The target is the bacterial PqqA binding protein.

Target sequence: MRAEETDVPRLPRGVKLKYDQVRERHVLLAPERAFDIDETAAAVLELVDGQRTCGQIVDALALRFDEKREVIADDVRDMIGDLIARRVIER

Starting binder sequence: SDPRVEKQLEKLRKEDKPIVKKVLKEKLGITDEEDVQEALSYMVGYIYFVLNPYDVEKLSDKDLEEIRKSFVNIFKADPALFIDQ

Predicted complex (target, then binder):
């Protein structure tokens, strides 16, 4: 199910995004479990704070990558929807 | 999950705990047992993440041991990665 721009996603308790300097990649860590994310998901997750709406995340990424908002919005809404479906983040 | 993986995770929680405690104290000033357990729990999670793409049945016991030890080294290099701060 695709995320709506009014959704306010958050990380579940104990779940945190970290940068592993040894392996030079982001990891999403939780006690006793891990999530398989890539660097595209990491870019979105850096903005997931339980306060920003999905639309605000889209705005920030469109500015960051100097890309048309419509293109970014499609990608971000699909990504956040998938992360919610996989229980990586919460709506 | 795989009993051989679980055996290595038990070694992490028991045999590697003293070095985890030492590193937390020396690098971060952390001595609370709950924080030590938290660090070990995040390390367990990260080990599962790394093992996910492997066919674990094809890994030797030595391979699994080397993976466990590599995470102790990652922890030594950046212990903040494994605590909730």
């Amino acid at each position: 199910m695709r995320a709506e721009e009014t959704d306010v996603p958050r990380l579940p308790r104990g779940v945190k995004l970290k940068y592993d300097q040894v392996r030079e990649r982001h990891v999403l860590l939780a006690p006793e479990r891990a999530f398989d994310i890539d660097e595209t998901a990491a870019a979105v997750l850096e903005l997931v704070d339980g306060q920003r709406t999905c639309g605000q995340i889209v705005d920030a990424l469109a500015l960051r990558f100097d890309e048309k908002r419509e293109v970014i919005a499609d990608d971000v809404r699909d990504m956040i929807g998938d992360l919610i479906a996989r229980r990586v983040i919460e709506r | 999950s795989d009993p051989r993986v679980e055996k290595q995770l038990e070694k992490l929680r028991k045999e590697d705990k003293p070095i985890v405690k030492k590193v937390l104290k020396e690098k971060l000033g952390i001595t609370d047992e709950e924080d030590v357990q938290e660090a070990l729990s995040y390390m367990v999670g990260y080990i599962y993440f790394v093992l996910n793409p492997y066919d674990v049945e094809k890994l030797s016991d030595k391979d699994l041991e080397e993976i466990r030890k590599s995470f102790v080294n990652i922890f030594k290099a950046d212990p903040a990665l494994f605590i909730d701060q």

All structures and outcomes here are computed predictions, and none has been measured in the laboratory.

## Step 1: Position 81

If the binder's leucine 81 were changed to alanine, predicted binding would stay about the same. The starting design has no reliably modelled placement on the target. In the variant, loop residue Ala81 hydrogen bonds to target Lys16 through its backbone, which requires no particular side chain. The start remains the running best.

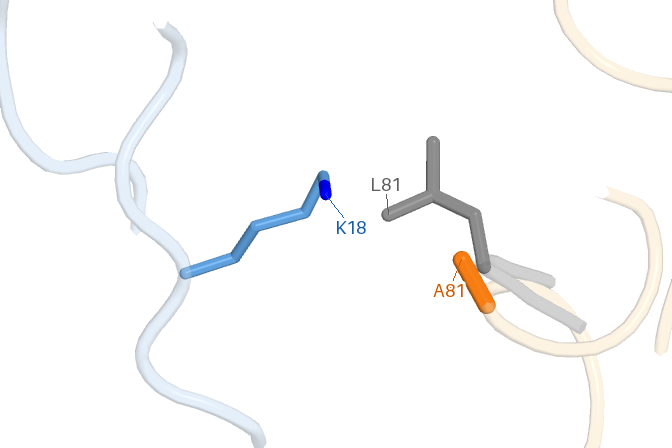
Leucine 81 to alanine near target Lys18, with the old binder overlaid on the new pose, the old side chain gray, the new one orange and target residues blue. Only one of the repeated predictions is pictured each time, with dashes for its possible hydrogen bonds; some don't hold up in repeat predictions, and the text doesn't count them.

## Step 2: Position 13

For arginine 13 to glutamine, predicted affinity declines from the running best. The replacement removes a positive charge from the binder's first helix. Neither version docks with confidence, so contacts cannot explain the decline. Arg13 stays.

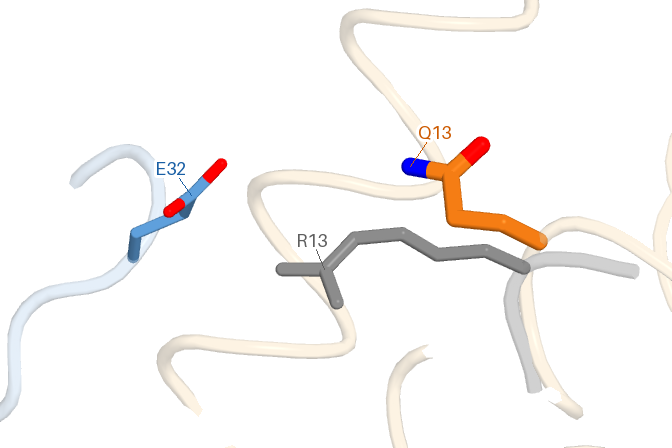
Arginine 13 to glutamine, with target Glu32.

## Step 3: Position 49

The expectation is that phenylalanine 49 to leucine strengthens binding. The binder now takes up a defined position, with Leu49 of its second helix resting against target Ala34, Phe35 and Asp36. Leucine may fit this strand more readily than phenylalanine does. This variant becomes the running best.

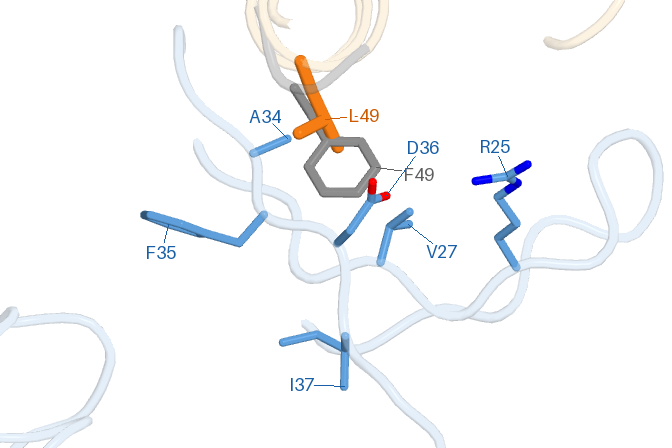
Phenylalanine 49 to leucine, with target Val27, Ala34, Phe35 and Asp36.

## Step 4: Position 46

Changing tyrosine 46 to phenylalanine would be expected to compromise binding. Binder Tyr46 hydrogen bonds to target Asp20 and Arg23 and lies against Val27 and Leu29. Without its hydroxyl, the binder's placement becomes uncertain, suggesting that those polar bonds help locate the helix. Tyr46 is kept.

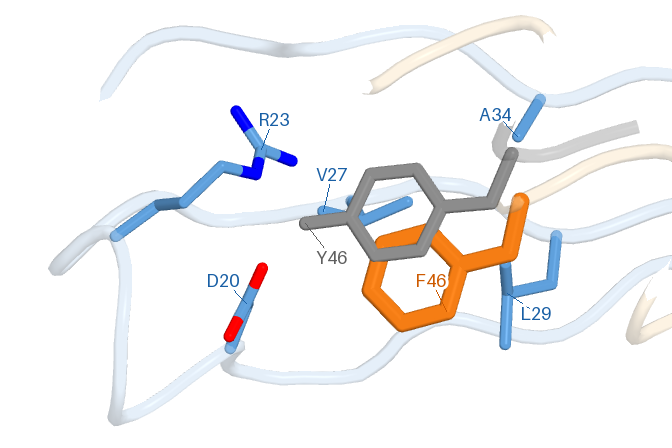
Tyrosine 46 to phenylalanine, with target Asp20, Arg23, Val27 and Leu29.

## Step 5: Position 42

With tyrosine 42 to phenylalanine, computed affinity falls below the running best. Binder Tyr42 hydrogen bonds to the backbone of target Gly14 and nestles against Leu29, Ala30 and Pro31. Phenylalanine keeps the ring but yields no dependable complex, probably because it cannot make that bond. Tyr42 stays.

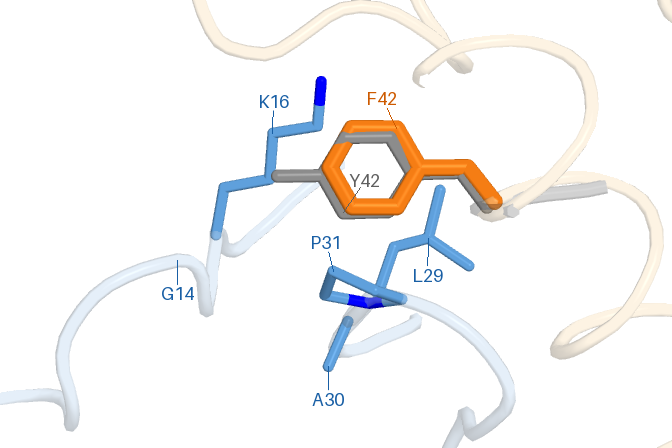
Tyrosine 42 to phenylalanine, with target Gly14, Leu29, Ala30 and Pro31.

## Step 6: Position 82

The prediction is that phenylalanine 82 to serine weakens binding. Phe82, in a binder loop, has no persistent contact with the target, yet serine leaves the docking unresolved. The contacts do not explain this, though the ring might help shape the loop. Phe82 is retained.

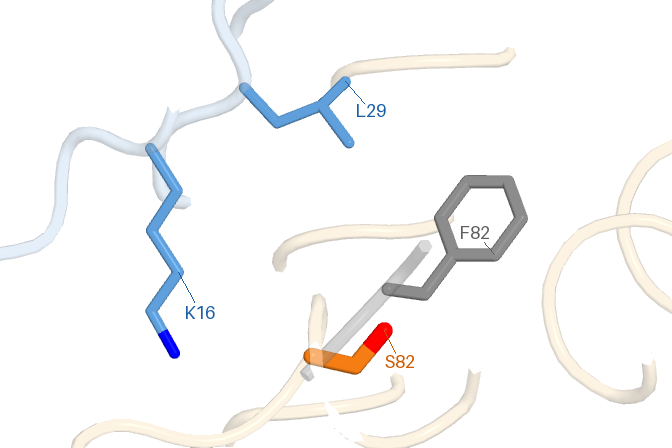
Phenylalanine 82 to serine, with target Lys16 and Leu29.

## Step 7: Position 42

If tyrosine 42 were changed to tryptophan, modelled binding would suffer greatly. Tyrosine's fit against target Gly14 and Leu29 through Pro31 gives way to an uncertain placement. Tryptophan lacks the hydroxyl, as phenylalanine does, and its larger ring probably crowds the site too. The replacement is dropped.

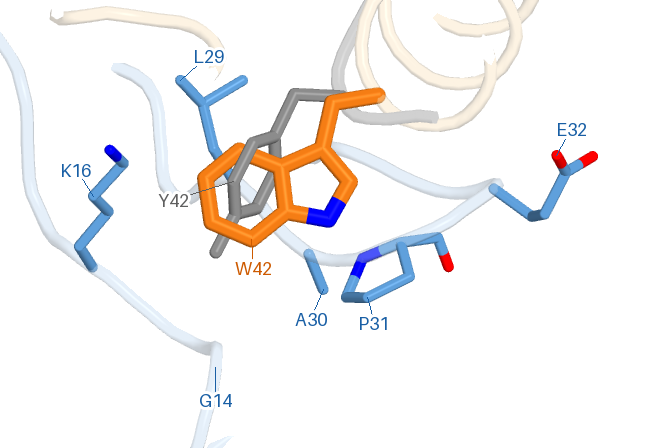
Tyrosine 42 to tryptophan, with target Gly14, Leu29, Pro31 and Glu32.

## Step 8: Position 45

For glycine 45 to valine, predicted affinity drops far below the running best. Binder Gly45 only grazes target Glu32, Arg33 and Ala34, and with valine no convincing complex forms. A branched side chain may hold the helix away from the target, so Gly45 stays.

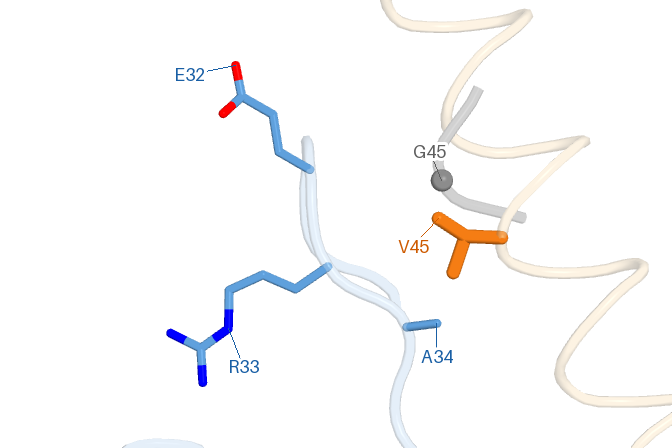
Glycine 45 to valine, with target Glu32, Arg33 and Ala34.

## Step 9: Position 38

Glutamate 38 to leucine is expected to strengthen binding greatly. Glu38, in the binder's second helix, has no lasting partner on the target, whereas Leu38 sits against target Pro31. Covering proline's nonpolar ring plausibly extends the hydrophobic interface. Leu38 joins Leu49 in the running best.

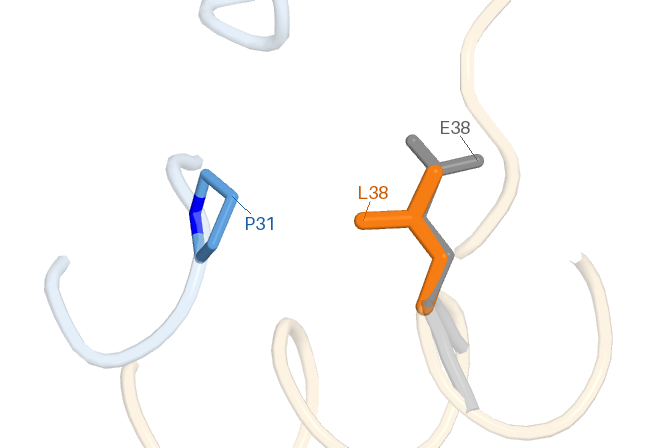
Glutamate 38 to leucine, with target Pro31.

## Step 10: Position 81

Changing leucine 81 to lysine would be expected to impair binding. In the running best, Leu81 rests on target Lys18, Asp20 and Leu29, while Lys81 only brushes Lys18 and Leu29. Its positive charge may be unwelcome beside target Lys18. Contacts also shift along the second helix, where binder Val50 loses target Arg23. Lysine is not carried forward.

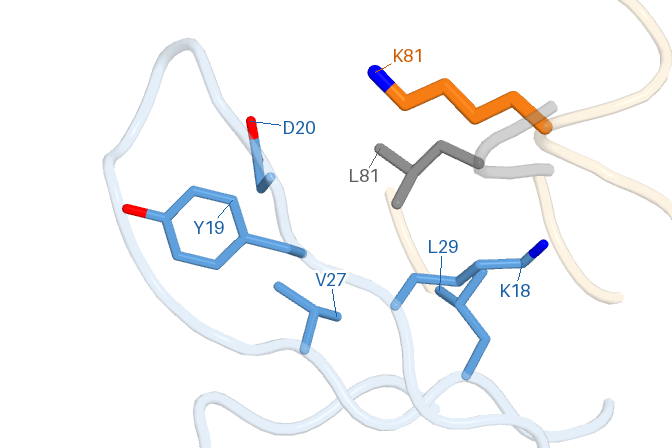
Leucine 81 to lysine, with target Lys18, Asp20 and Leu29.

## Step 11: Positions 71 and 81

With phenylalanine 71 to valine and leucine 81 to phenylalanine together, predicted affinity rises far above the running best. Position 71, in the binder's third helix, has no consistent target contact before or after. Phe81 keeps leucine's contacts with target Lys18, Asp20 and Leu29 and adds Tyr19, perhaps because a broad ring covers more of the strand.

Elsewhere, binder Ile83 gains a backbone hydrogen bond to target Lys18, and binder Leu49 reaches target Arg23 and Val27. Binder Ser41 loses a hydrogen bond to target Glu32, and binder Tyr46 leaves target Val27 and Leu29. Neither replacement can be credited alone, and both enter the running best.

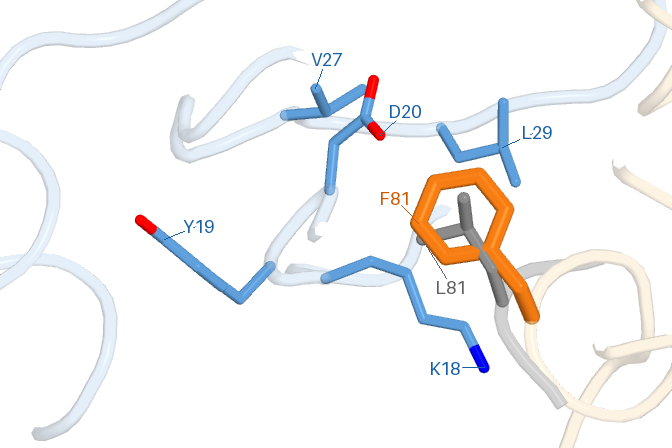
Leucine 81 to phenylalanine, with target Lys18, Tyr19, Asp20 and Leu29.

## Step 12: Position 46

On this background, the prediction is that tyrosine 46 to phenylalanine weakens binding. The hydrogen bond to target Asp20 disappears, and the ring only skims its surroundings. Among other shifts, binder Asp84 loses its salt bridge with target Lys16. The hydroxyl again appears to matter, and Tyr46 stays.

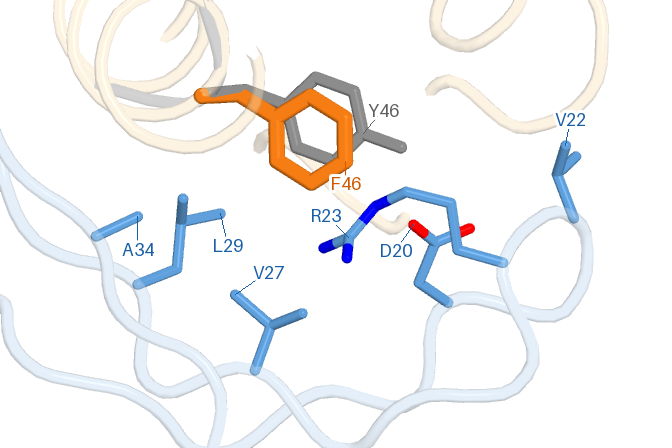
Tyrosine 46 to phenylalanine, with target Asp20, Arg23, Val27, Leu29 and Ala34.

## Step 13: Position 52

If asparagine 52 were changed to arginine, modelled binding would be essentially untouched. Binder Asn52 makes no sustained target contact, while Arg52 hydrogen bonds to the backbone of target Ala34. The cost of ordering a long, flexible side chain may offset the new bond. Asn52 remains.

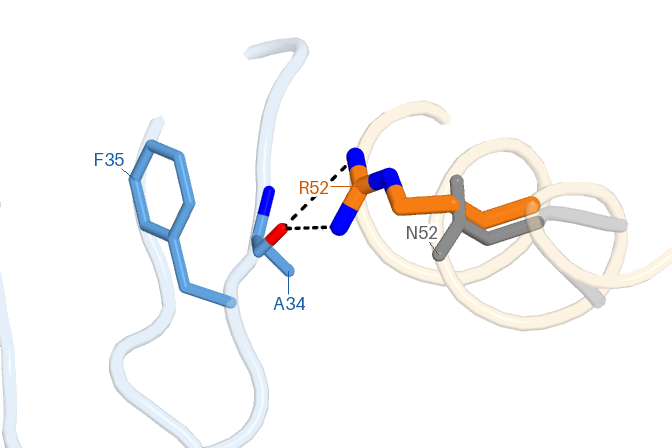
Asparagine 52 to arginine, with target Ala34 and Phe35.

## Step 14: Position 81

For phenylalanine 81 to glutamate, computed affinity declines steeply from the running best. Glu81 still meets target Lys18 but gives up Tyr19, Asp20 and Leu29. Binder Ala80 also loses its backbone bond to target Lys18, and binder Leu38 parts from target Pro31. Lost nonpolar coverage and repulsion from target Asp20 are likely causes. Phe81 is kept.

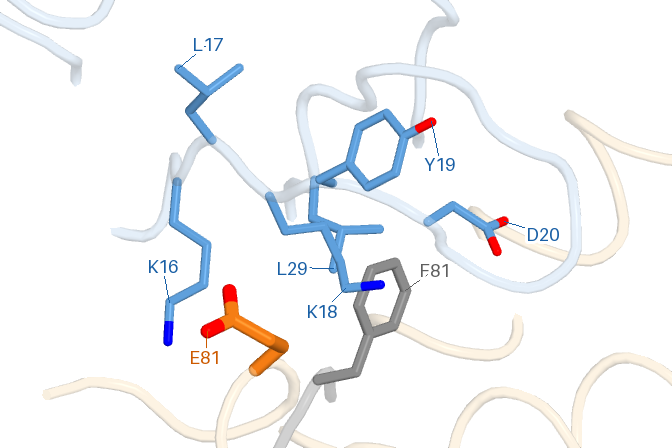
Phenylalanine 81 to glutamate, with target Lys18, Tyr19, Asp20 and Leu29.

## Step 15: Position 49

Leucine 49 to tyrosine is expected to leave binding about unchanged. Tyr49 keeps target Arg23 and Val27, and trades Ala34 and Phe35 for Arg25 and a hydrogen bond to Asp20. That bond, unavailable to phenylalanine, may compensate for the lost contacts. Leu49 stays in the running best.

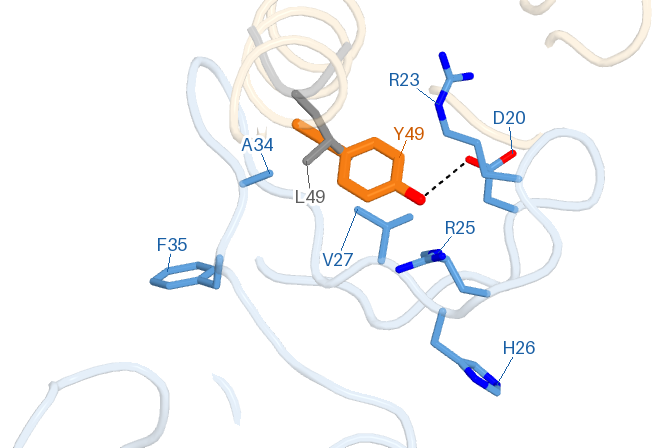
Leucine 49 to tyrosine, with target Asp20, Arg23, Arg25, Val27, Ala34 and Phe35.

## Step 16: Position 38

Changing leucine 38 to tyrosine would leave predicted binding much as it is. Both side chains lie against target Pro31, and binder Ser41 regains a hydrogen bond to the backbone of target Glu32. Either an aliphatic or an aromatic surface seems able to cover the proline. Leu38 is retained.

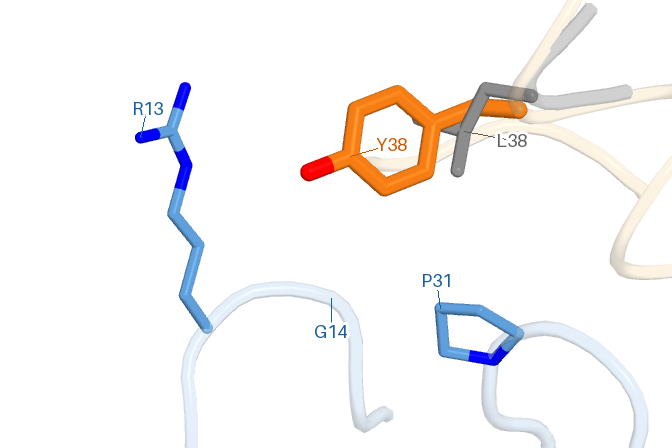
Leucine 38 to tyrosine, with target Arg13, Gly14 and Pro31.

## What the target favors

The best design overall is that of step 11, predicted to bind far better than the start. It differs from the start by Leu38, Leu49, Val71 and Phe81.

Final binder sequence: SDPRVEKQLEKLRKEDKPIVKKVLKEKLGITDEEDVQLALSYMVGYIYLVLNPYDVEKLSDKDLEEIRKSVVNIFKADPAFFIDQ

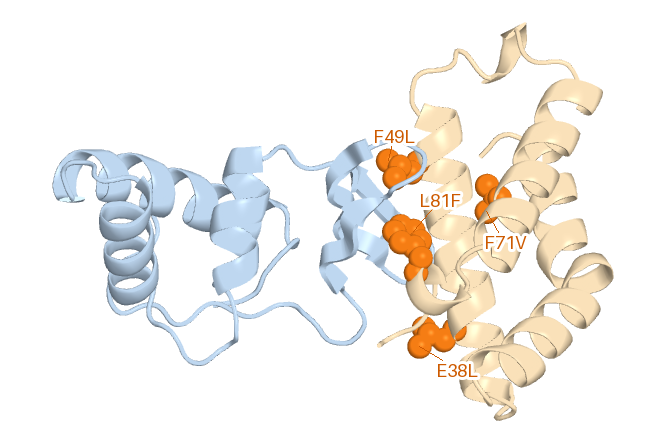
The final complex, with the target pale blue, the binder pale orange and side chains that differ from the start as orange spheres.

The binder's second helix carries much of the modelled interface. The predictions favor leucine or tyrosine at 38 to cover target Pro31, and tyrosines at 42 and 46 to hydrogen bond with target Gly14 and Asp20. They favor glycine over valine at 45, and leucine over phenylalanine at 49, where tyrosine does about as well as leucine.

The binder's terminal loop supplies a second patch. Here the predictions favor phenylalanine at 81, spread over target Lys18, Tyr19, Asp20 and Leu29. Beside it, binder Ala80 and Ile83 make backbone hydrogen bonds to target Lys18. Salt bridges join binder Asp84 to target Lys16 and binder Arg13 to target Glu32, the latter a possible reason why glutamine fares worse at 13.

The predictions disfavor either charge at binder position 81, glutamate at 38, serine at 82, branched bulk at 45, tryptophan at 42, and removal of the hydroxyl from Tyr42 or Tyr46.